Point mutations in an antibody Fv against a Sel1 repeat family protein

The target is a Sel1 repeat family protein from Pseudomonadota, and the sequence used here may be one domain of it. The site of interest is a helical surface that mixes acidic, basic and nonpolar side chains.

Target sequence: MLTSVENQLPLPTAESTGDELFKMGLLYSTGQGGAPLDYVSAHMMFNLAAMRGSVEAKVYRKELSQEMASDEVAEAQRQAREWLAHG

The binder is an antibody Fv, made of a heavy and a light variable domain.

Starting design: VH: QVQLQQSGPGLVKPSQTLSLTCAISGDSVSNALNEWNWIRQSPSRGLEWLGRIYYRKSWRNDYALSVKSRITINPDTSKNQFSLQLNSVTPEDTAVYYCARDKWDFLILSTIWGQGTLVTVSS VL: DIQMTQSPSSLSASVGDRVTITCRASQTVGLLLAWYQQKPGKAPKLLIYAANNLQSGVPSRFSGSGSGTDFTLTISSLQPEDFATYYCQQQSGPYTFGQGTKVEIK

Modelled complex:
């Protein structure tokens, strides 16, 4: 499960909207807003955002995947599935 | 396009090992997005997932609790295949056996199933 | 292992009927619930994944709902090609299937 080191970034919840998840993904993809730069976490957030209706997340996910190793993309998808199972 | 071709004997005697192979074309057994499953189906038990293998920096296995003591699933990267071995079979293991690829591309699941192999366990 | 219980085990319905099949998990599976359709002599076909996401090419009369332990597959207006057996499958732990629901013509 992804965690914020400084508790400045809300963690995704069962009620998180696609737009909220997309914004979390942007922060991890740029290392802004107190989030570490972390493409696996960003990709995870974009996956969840896209499932919850974010059209922008689909575009950003595709672009980010082109900068990631295939193992990193698989790990991001595994983390997203684990969040869906428990989160 | 991806295809799964199953092979192996359709008749196995009790106490012996059931052995099946699933040949993959159009994809790689070591592709990290893929999970390679064996599932069986019988009238008495319905659909039963038996286990899977997948590659994440190393080979990983998950087995159903009901068969965990008797099952082995192995990859063969040189032949682009994966196999099922089920030891010490009884007539309760008679079923149609399927191999299947689950691919998680983003959170979109796609599945491809082999045609199935009827395996009868009898004297 | 997580036990999956489907209801009903079988049902008879007419073309045009609304059909509802339920699936209960013995512990939470979150949203990781899939629905499959199987016709005689064929492998199961994925209809719905992650509780309510329709697989490409599946008609919109199929829908899924639920989370946690209670899930529903609905066919809004049953068609002749929908007479089949339906299975739920949880993907949260080691995969398990429900026992199936056979949908027959009345």
């Amino acid at each position: 499960m992804l965690t914020s080191v400084e508790n400045q970034l809300p963690l995704p919840t069962a009620e998180s909207t696609g737009d909220e998840l997309f914004k979390m993904g942007l922060l991890y993809s740029t290392g802004q807003g107190g989030a570490p730069l972390d493409y696996v976490s960003a990709h995870m957030m974009f996956n969840l955002a896209a499932m919850r209706g974010s059209v922008e997340a689909k575009v950003y996910r595709k672009e980010l995947s082109q900068e990631m190793a295939s193992d990193e993309v698989a790990e991001a998808q595994r983390q997203a599935r684990e969040w869906l199972a428990h989160g | 396009q991806v295809q799964l071709q199953q092979s192996g004997p359709g008749l196995v005697k009790p106490s012996q090992t059931l052995s099946l192979t699933c040949a993959i074309s159009g994809d790689s057994v070591s592709n990290a997005l893929n999970e390679w499953n064996w599932i069986r189906q019988s009238p008495s038990r319905g659909l039963e997932w038996l286990g899977r293998i997948y590659y994440r920096k190393s080979w990983r296995n998950d087995y159903a609790l009901s068969v965990k003591s008797r099952i082995t699933i192995n990859p063969d990267t040189s032949k682009n295949q994966f196999s099922l071995q089920l030891n010490s079979v009884t007539p309760e293991d008679t079923a149609v056996y399927y191999c299947a690829r689950d691919k998680w591309d983003f959170l979109i699941l796609s599945t491809i199933w082999g045609q199935g192999t009827l395996v009868t366990v009898s004297s | 292992d997580i036990q999956m219980t489907q209801s009903p085990s079988s049902l008879s319905a007419s073309v045009g009927d609304r059909v509802t099949i339920t699936c209960r998990a013995s512990q939470t599976v979150g949203l990781l619930l899939a629905w499959y359709q199987q016709k005689p002599g064929k492998a199961p076909k994925l209809l719905i994944y992650a509780a309510n996401n329709l697989q490409s090419g599946v008609p919109s009369r199929f829908s899924g709902s639920g989370s946690g332990t209670d899930f529903t597959l609905t066919i809004s207006s049953l068609q002749p090609e929908d007479f089949a057996t339906y299975y739920c499958q949880q993907q949260s732990g080691p995969y398990t299937f429900g026992q199936g629901t056979k949908v027959e013509i009345k």

Every structure here is predicted and every binding outcome is inferred from those predictions, with nothing measured. Binder residues are labelled heavy or light, and numbering runs sequentially along each chain instead of following an antibody scheme. Each mutant is made from the running best, which at first is the starting design.

1. With light G30L in place, the binder is predicted to underperform the running best. The mutation gives a flexible CDR-L1 glycine a bulky nonpolar side chain. Neither version can be placed reliably on the target, so contacts cannot explain the loss. Glycine stays.

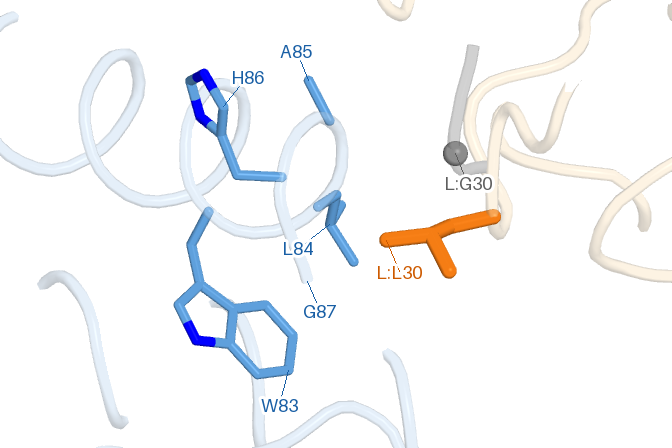
Light G30L near target L84, A85 and H86, with the old side chain in gray, the new one in orange and target residues in blue. These views use one predicted model apiece and draw its polar contacts as dashes; some don't hold up in repeat predictions, and the text doesn't count them.

2. Should heavy L107V be adopted, the target is expected to be held more weakly. Valine keeps this CDR-H3 position nonpolar, but it is shorter and branches closer to the backbone. The binding geometry is uncertain both before and after, and leucine is retained.

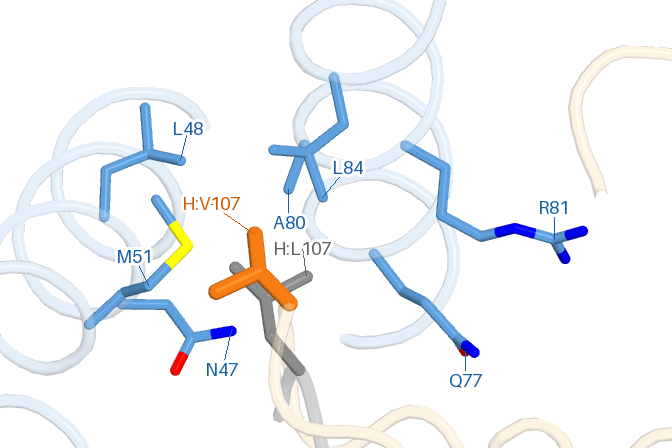
Heavy L107V with target N47, L48, M51 and A80.

3. The binder carrying heavy A32G falls below the running best in predicted binding. Removing the methyl group may loosen CDR-H1, although there is no dependable model of either complex against which to check that idea. The mutation is dropped.

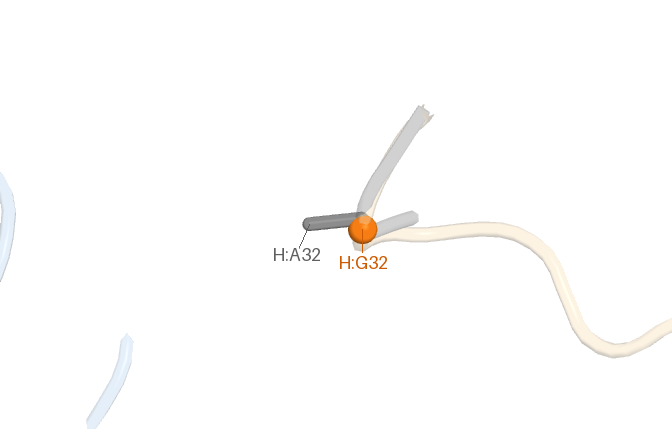
Heavy A32G, with the old binder laid onto the new pose and no target residue close enough to be drawn.

4. The light G30P mutant, built from the running best, is computed to be the weaker binder. Proline restricts the backbone where glycine leaves it free. Since leucine also lost here, the loop may need the flexibility or small size of glycine, but the docking remains too uncertain to tell. The starting design stands.

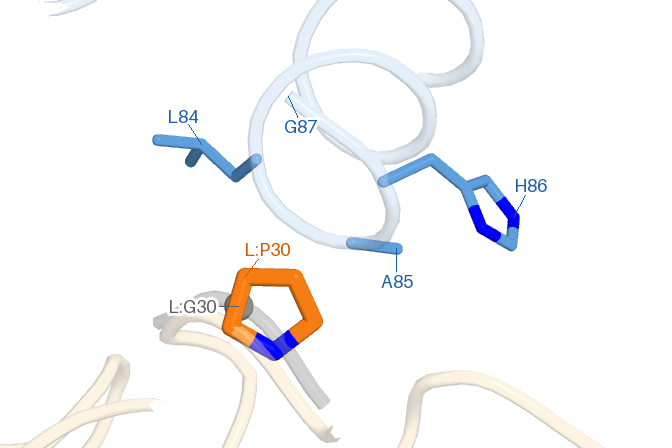
Light G30P with target L84, A85, H86 and G87.

5. Against the running best, heavy L107S together with light N53V is predicted to lose on binding. One mutation makes a CDR-H3 position small and polar, and the other makes a CDR-L2 position nonpolar. With no settled complex and both made at once, the loss cannot be assigned to either. Neither is kept.

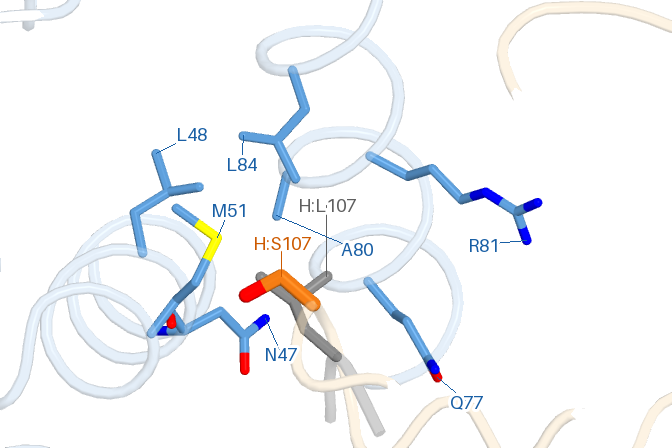
Heavy L107S with target N47, L48, M51 and A80.

6. Heavy F106N renders the binder far stickier toward the target in the prediction, and the Fv now takes up a well-defined position. In CDR-H3, heavy N106 rests against target R61 and hydrogen-bonds to it, and also makes a backbone hydrogen bond with target Q77. An amide is a natural partner for arginine and may help to anchor the loop, though the earlier complex is too uncertain for a direct comparison. This mutant becomes the running best.

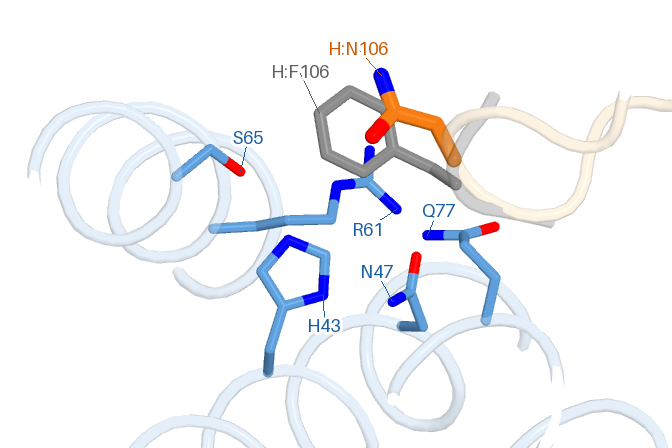
Heavy F106N with target H43, N47, R61 and Q77.

7. With heavy L107I in place, the binder is predicted to underperform the running best by a wide margin. Heavy L107 lies against target N47, L48, M51 and A80, a largely nonpolar patch, and makes a backbone hydrogen bond with target Q77. With isoleucine, the Fv no longer docks convincingly. The side chains are isomers, so shape is the likely cause: isoleucine, like valine, branches next to the backbone. Leucine stays.

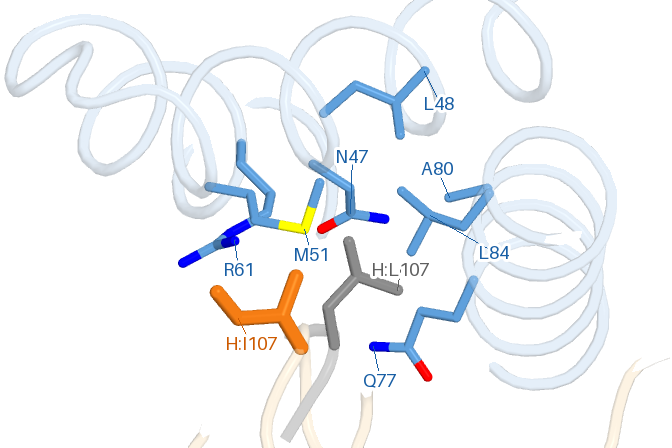
Heavy L107I with target N47, L48, M51, Q77 and A80.

8. Should heavy L33Y be adopted, the target is expected to be held about equally tightly. The CDR-H1 leucine touches target A74, and the larger tyrosine reaches target V73 as well. The added contact brings no clear benefit, which suggests a fairly tolerant position. The running best is unchanged.

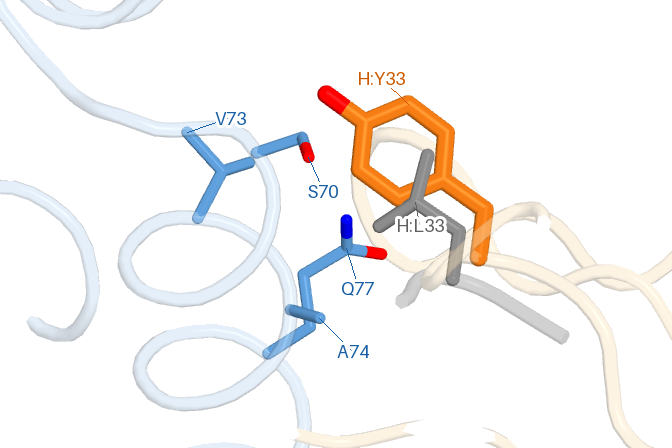
Heavy L33Y with target S70, V73, A74 and Q77.

9. The binder carrying heavy L107Y and light L31M trails the running best in predicted binding. Heavy Y107 hydrogen-bonds to target H43 and packs against target H43, N47, R61, Q77 and A80, but gives up leucine's contacts with target L48 and M51. Heavy N106 also stops packing against target R61. Light M31 keeps the main-chain hydrogen bond to target L84 and adds packing there. The lost nonpolar contacts may outweigh the gains, but the mutations are not separated, and both are discarded.

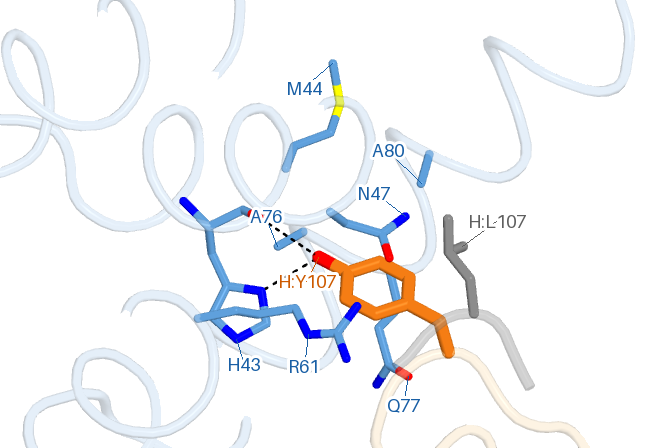
Heavy L107Y with target H43, N47, R61, Q77 and A80.

10. The heavy W104E mutant is computed to be a much weaker binder than the running best. The CDR-H3 tryptophan lies against target R81, whereas the glutamate version has no reliable placement. Although glutamate could in principle pair with arginine, the broad aromatic face appears to matter more than an opposite charge. Tryptophan is retained.

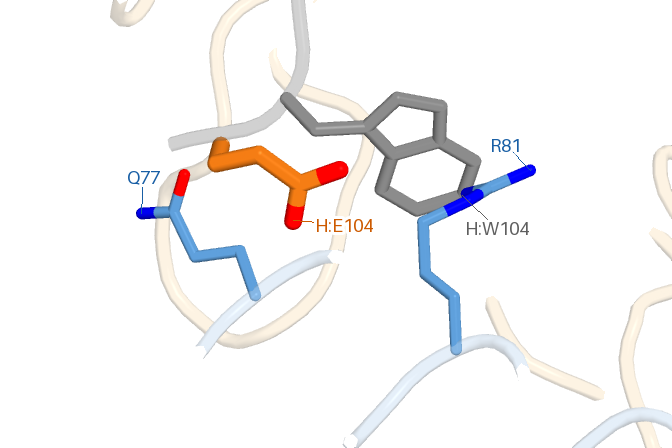
Heavy W104E with target Q77 and R81.

11. Against the running best, heavy R56Y together with heavy N106F is predicted to win on binding. In CDR-H2, heavy R56 touches target D71 and A74 and forms a salt bridge with target E75, but sits near the like charge of target R78. Tyrosine removes that repulsion and lies along target D71, E72 and E75, while heavy Y55 gains contact with target D71. The restored heavy F106 loses the hydrogen bond to target R61 but keeps the packing there and the backbone bond with target Q77. This mutant differs from the starting design only by heavy R56Y, so that mutation accounts for the advance over the start. Both mutations are carried forward.

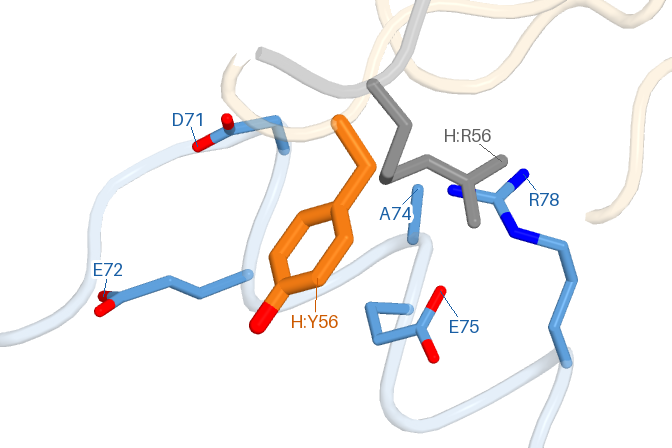
Heavy R56Y with target D71, E72, A74, E75 and R78.

12. Heavy Y56A makes the modelled binder less sticky toward the target. Alanine only grazes target R78 and loses the ring's contacts with target D71, E72 and E75. Its neighbours, heavy Y55 and K57, also let go of target D71, so the ring probably helps to seat this whole stretch of CDR-H2. Tyrosine stays.

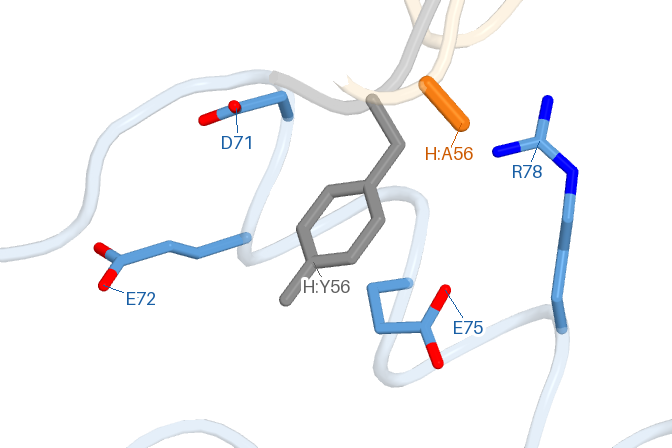
Heavy Y56A with target D71, E72, E75 and R78.

13. With heavy Y56F and light G30N in place, the binder is predicted to roughly match the running best. Phenylalanine covers target D71, E72 and E75 as tyrosine does. Light N30 trades glycine's main-chain hydrogen bond with target A85 for packing against target L84 and a hydrogen bond to its backbone. The tie suggests that the ring at heavy 56 matters more than its hydroxyl, although the mutations could be offsetting each other. Neither is adopted.

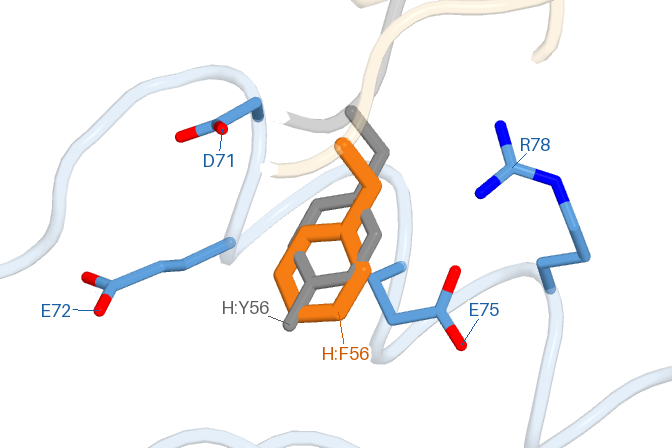
Heavy Y56F with target D71, E72, E75 and R78.

14. Should heavy Y54H be adopted, the target is expected to be held more weakly. Either ring at this CDR-H2 position rests against target R78, but tyrosine is larger and generally the better partner for a cation. Farther away, heavy W104 loses its backbone hydrogen bond with target Q77, and heavy L107 loses contact with target R81. Both local and distant changes may contribute, and tyrosine is kept.

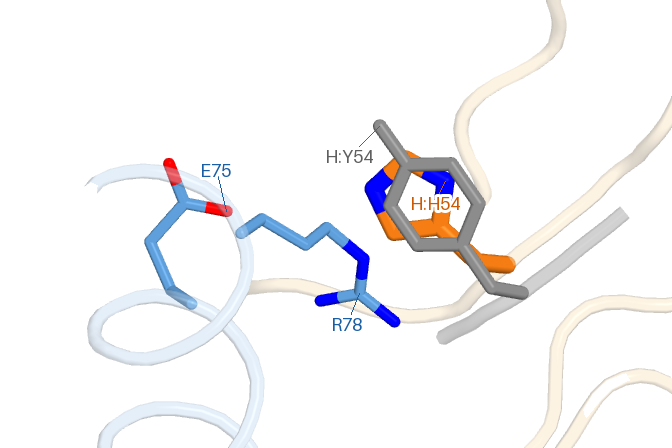
Heavy Y54H with target E75 and R78.

15. The binder carrying heavy Y55N and heavy Y56R falls far short of the running best in predicted binding. Heavy N55 scarcely reaches target D71, against which the tyrosine packed. Heavy R56 exchanges the ring's broad contact for packing against target A74 and a salt bridge with target E75, but lies close to target R78 and R81. Target R78 also loses its salt bridge with heavy E35 and its contact with heavy Y54. Repulsion and lost packing plausibly combine, though each mutation's share is unknown. Both are rejected.

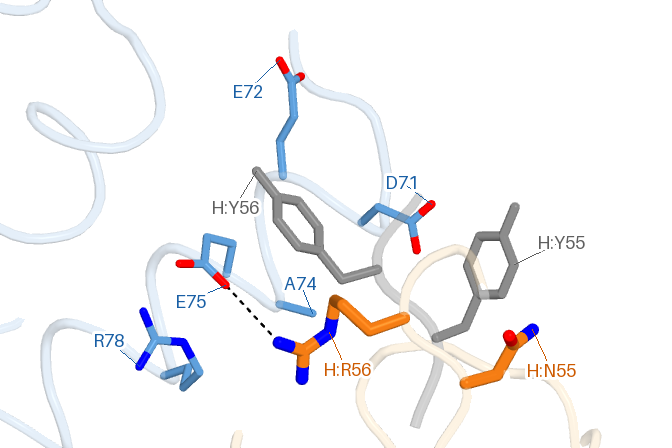
Heavy Y56R and heavy Y55N with target D71, E72, A74, E75 and R78.

16. The light L32Y mutant, built from the running best, is computed to be the weaker binder. Both side chains at this CDR-L1 position contact target R81, L84 and A85. Elsewhere, heavy F106 gains packing, while heavy A32 leaves target S70 and heavy W104 loses its backbone bond with target Q77. The bulkier ring may shift the Fv, but the contacts give no clear explanation. Leucine stays.

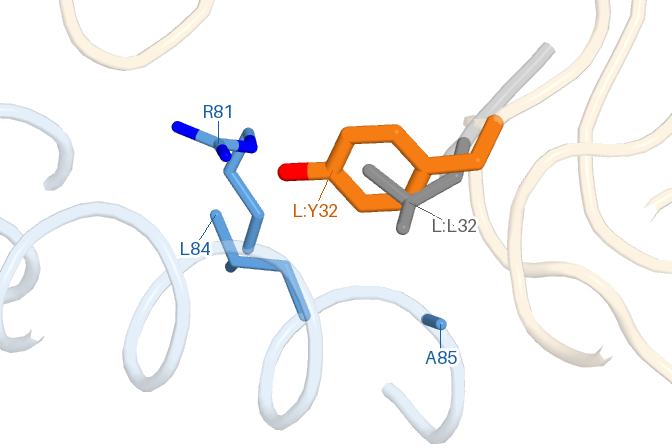
Light L32Y with target R81, L84 and A85.

17. Against the running best, light S92P is predicted to win on binding. The CDR-L3 serine only brushes target A85, whereas proline packs against it. A nonpolar ring suits the alanine methyl group and may also stiffen the loop. Heavy F106 gains contact with target N47 and M51, although heavy W104 and D105 lose backbone hydrogen bonds with target Q77. This mutant becomes the running best.

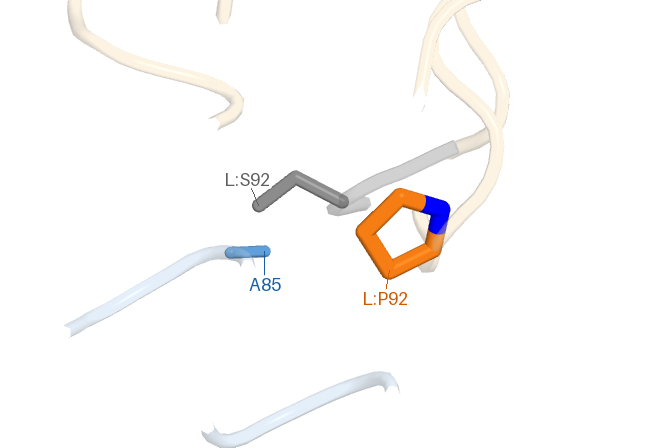
Light S92P with target A85.

18. Heavy Y56S leaves the modelled binder far less sticky toward the target. Serine hydrogen-bonds to target E75 but gives up the packing along target D71, E72 and E75, and heavy F106 loses contact with target M51 and Q77. As with arginine, a polar link to target E75 seems a poor substitute for an aromatic ring. Tyrosine is retained.

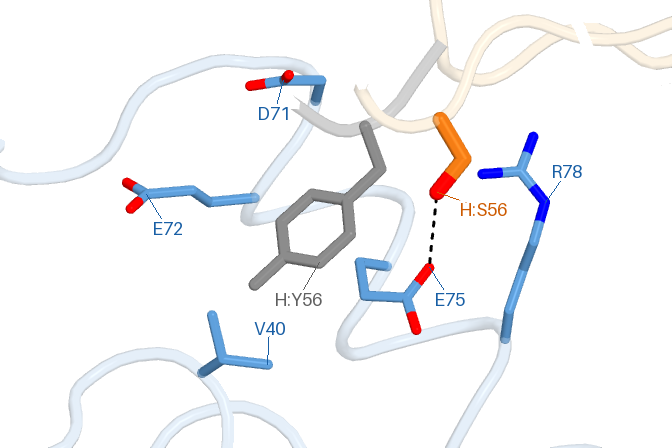
Heavy Y56S with target D71, E72, E75 and R78.

The best design overall is mutant 17, which differs from the start by heavy R56Y and light S92P. It is predicted to bind far better than the starting design, and its interface is modelled with confidence.

Final design: VH: QVQLQQSGPGLVKPSQTLSLTCAISGDSVSNALNEWNWIRQSPSRGLEWLGRIYYYKSWRNDYALSVKSRITINPDTSKNQFSLQLNSVTPEDTAVYYCARDKWDFLILSTIWGQGTLVTVSS VL: DIQMTQSPSSLSASVGDRVTITCRASQTVGLLLAWYQQKPGKAPKLLIYAANNLQSGVPSRFSGSGSGTDFTLTISSLQPEDFATYYCQQQPGPYTFGQGTKVEIK

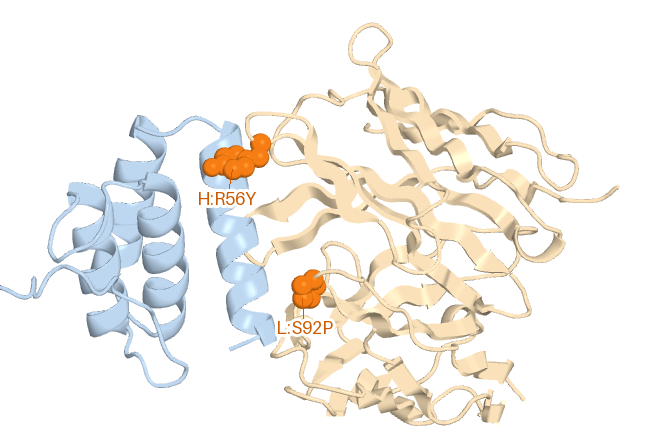
The whole final complex, with the target in pale blue, the binder in pale orange and the side chains that differ from the start as orange spheres.

Against this target, the predictions favor an aromatic ring at heavy 56, lying along target D71, E72 and E75, with heavy Y55 beside it. Tyrosine serves, and phenylalanine may do as well. The target's arginines are met by rings and by charge: heavy Y54 lies against target R78, heavy W104 lies against target R81, and heavy E35 forms salt bridges with both. Heavy F106 and L107 cover the surface around target M51, with leucine favored over every replacement tried at heavy 107. Near target A85, the favored side chains are nonpolar and modest in size, with leucine at light 32 and proline at light 92.

The predictions disfavor small or positively charged residues at heavy 56, branching next to the backbone at heavy 107, glutamate at heavy 104, histidine at heavy 54 and tyrosine at light 32. Although this site carries many charges, it appears to reward well-fitted packing more than a salt bridge or hydrogen bond gained at the cost of that packing.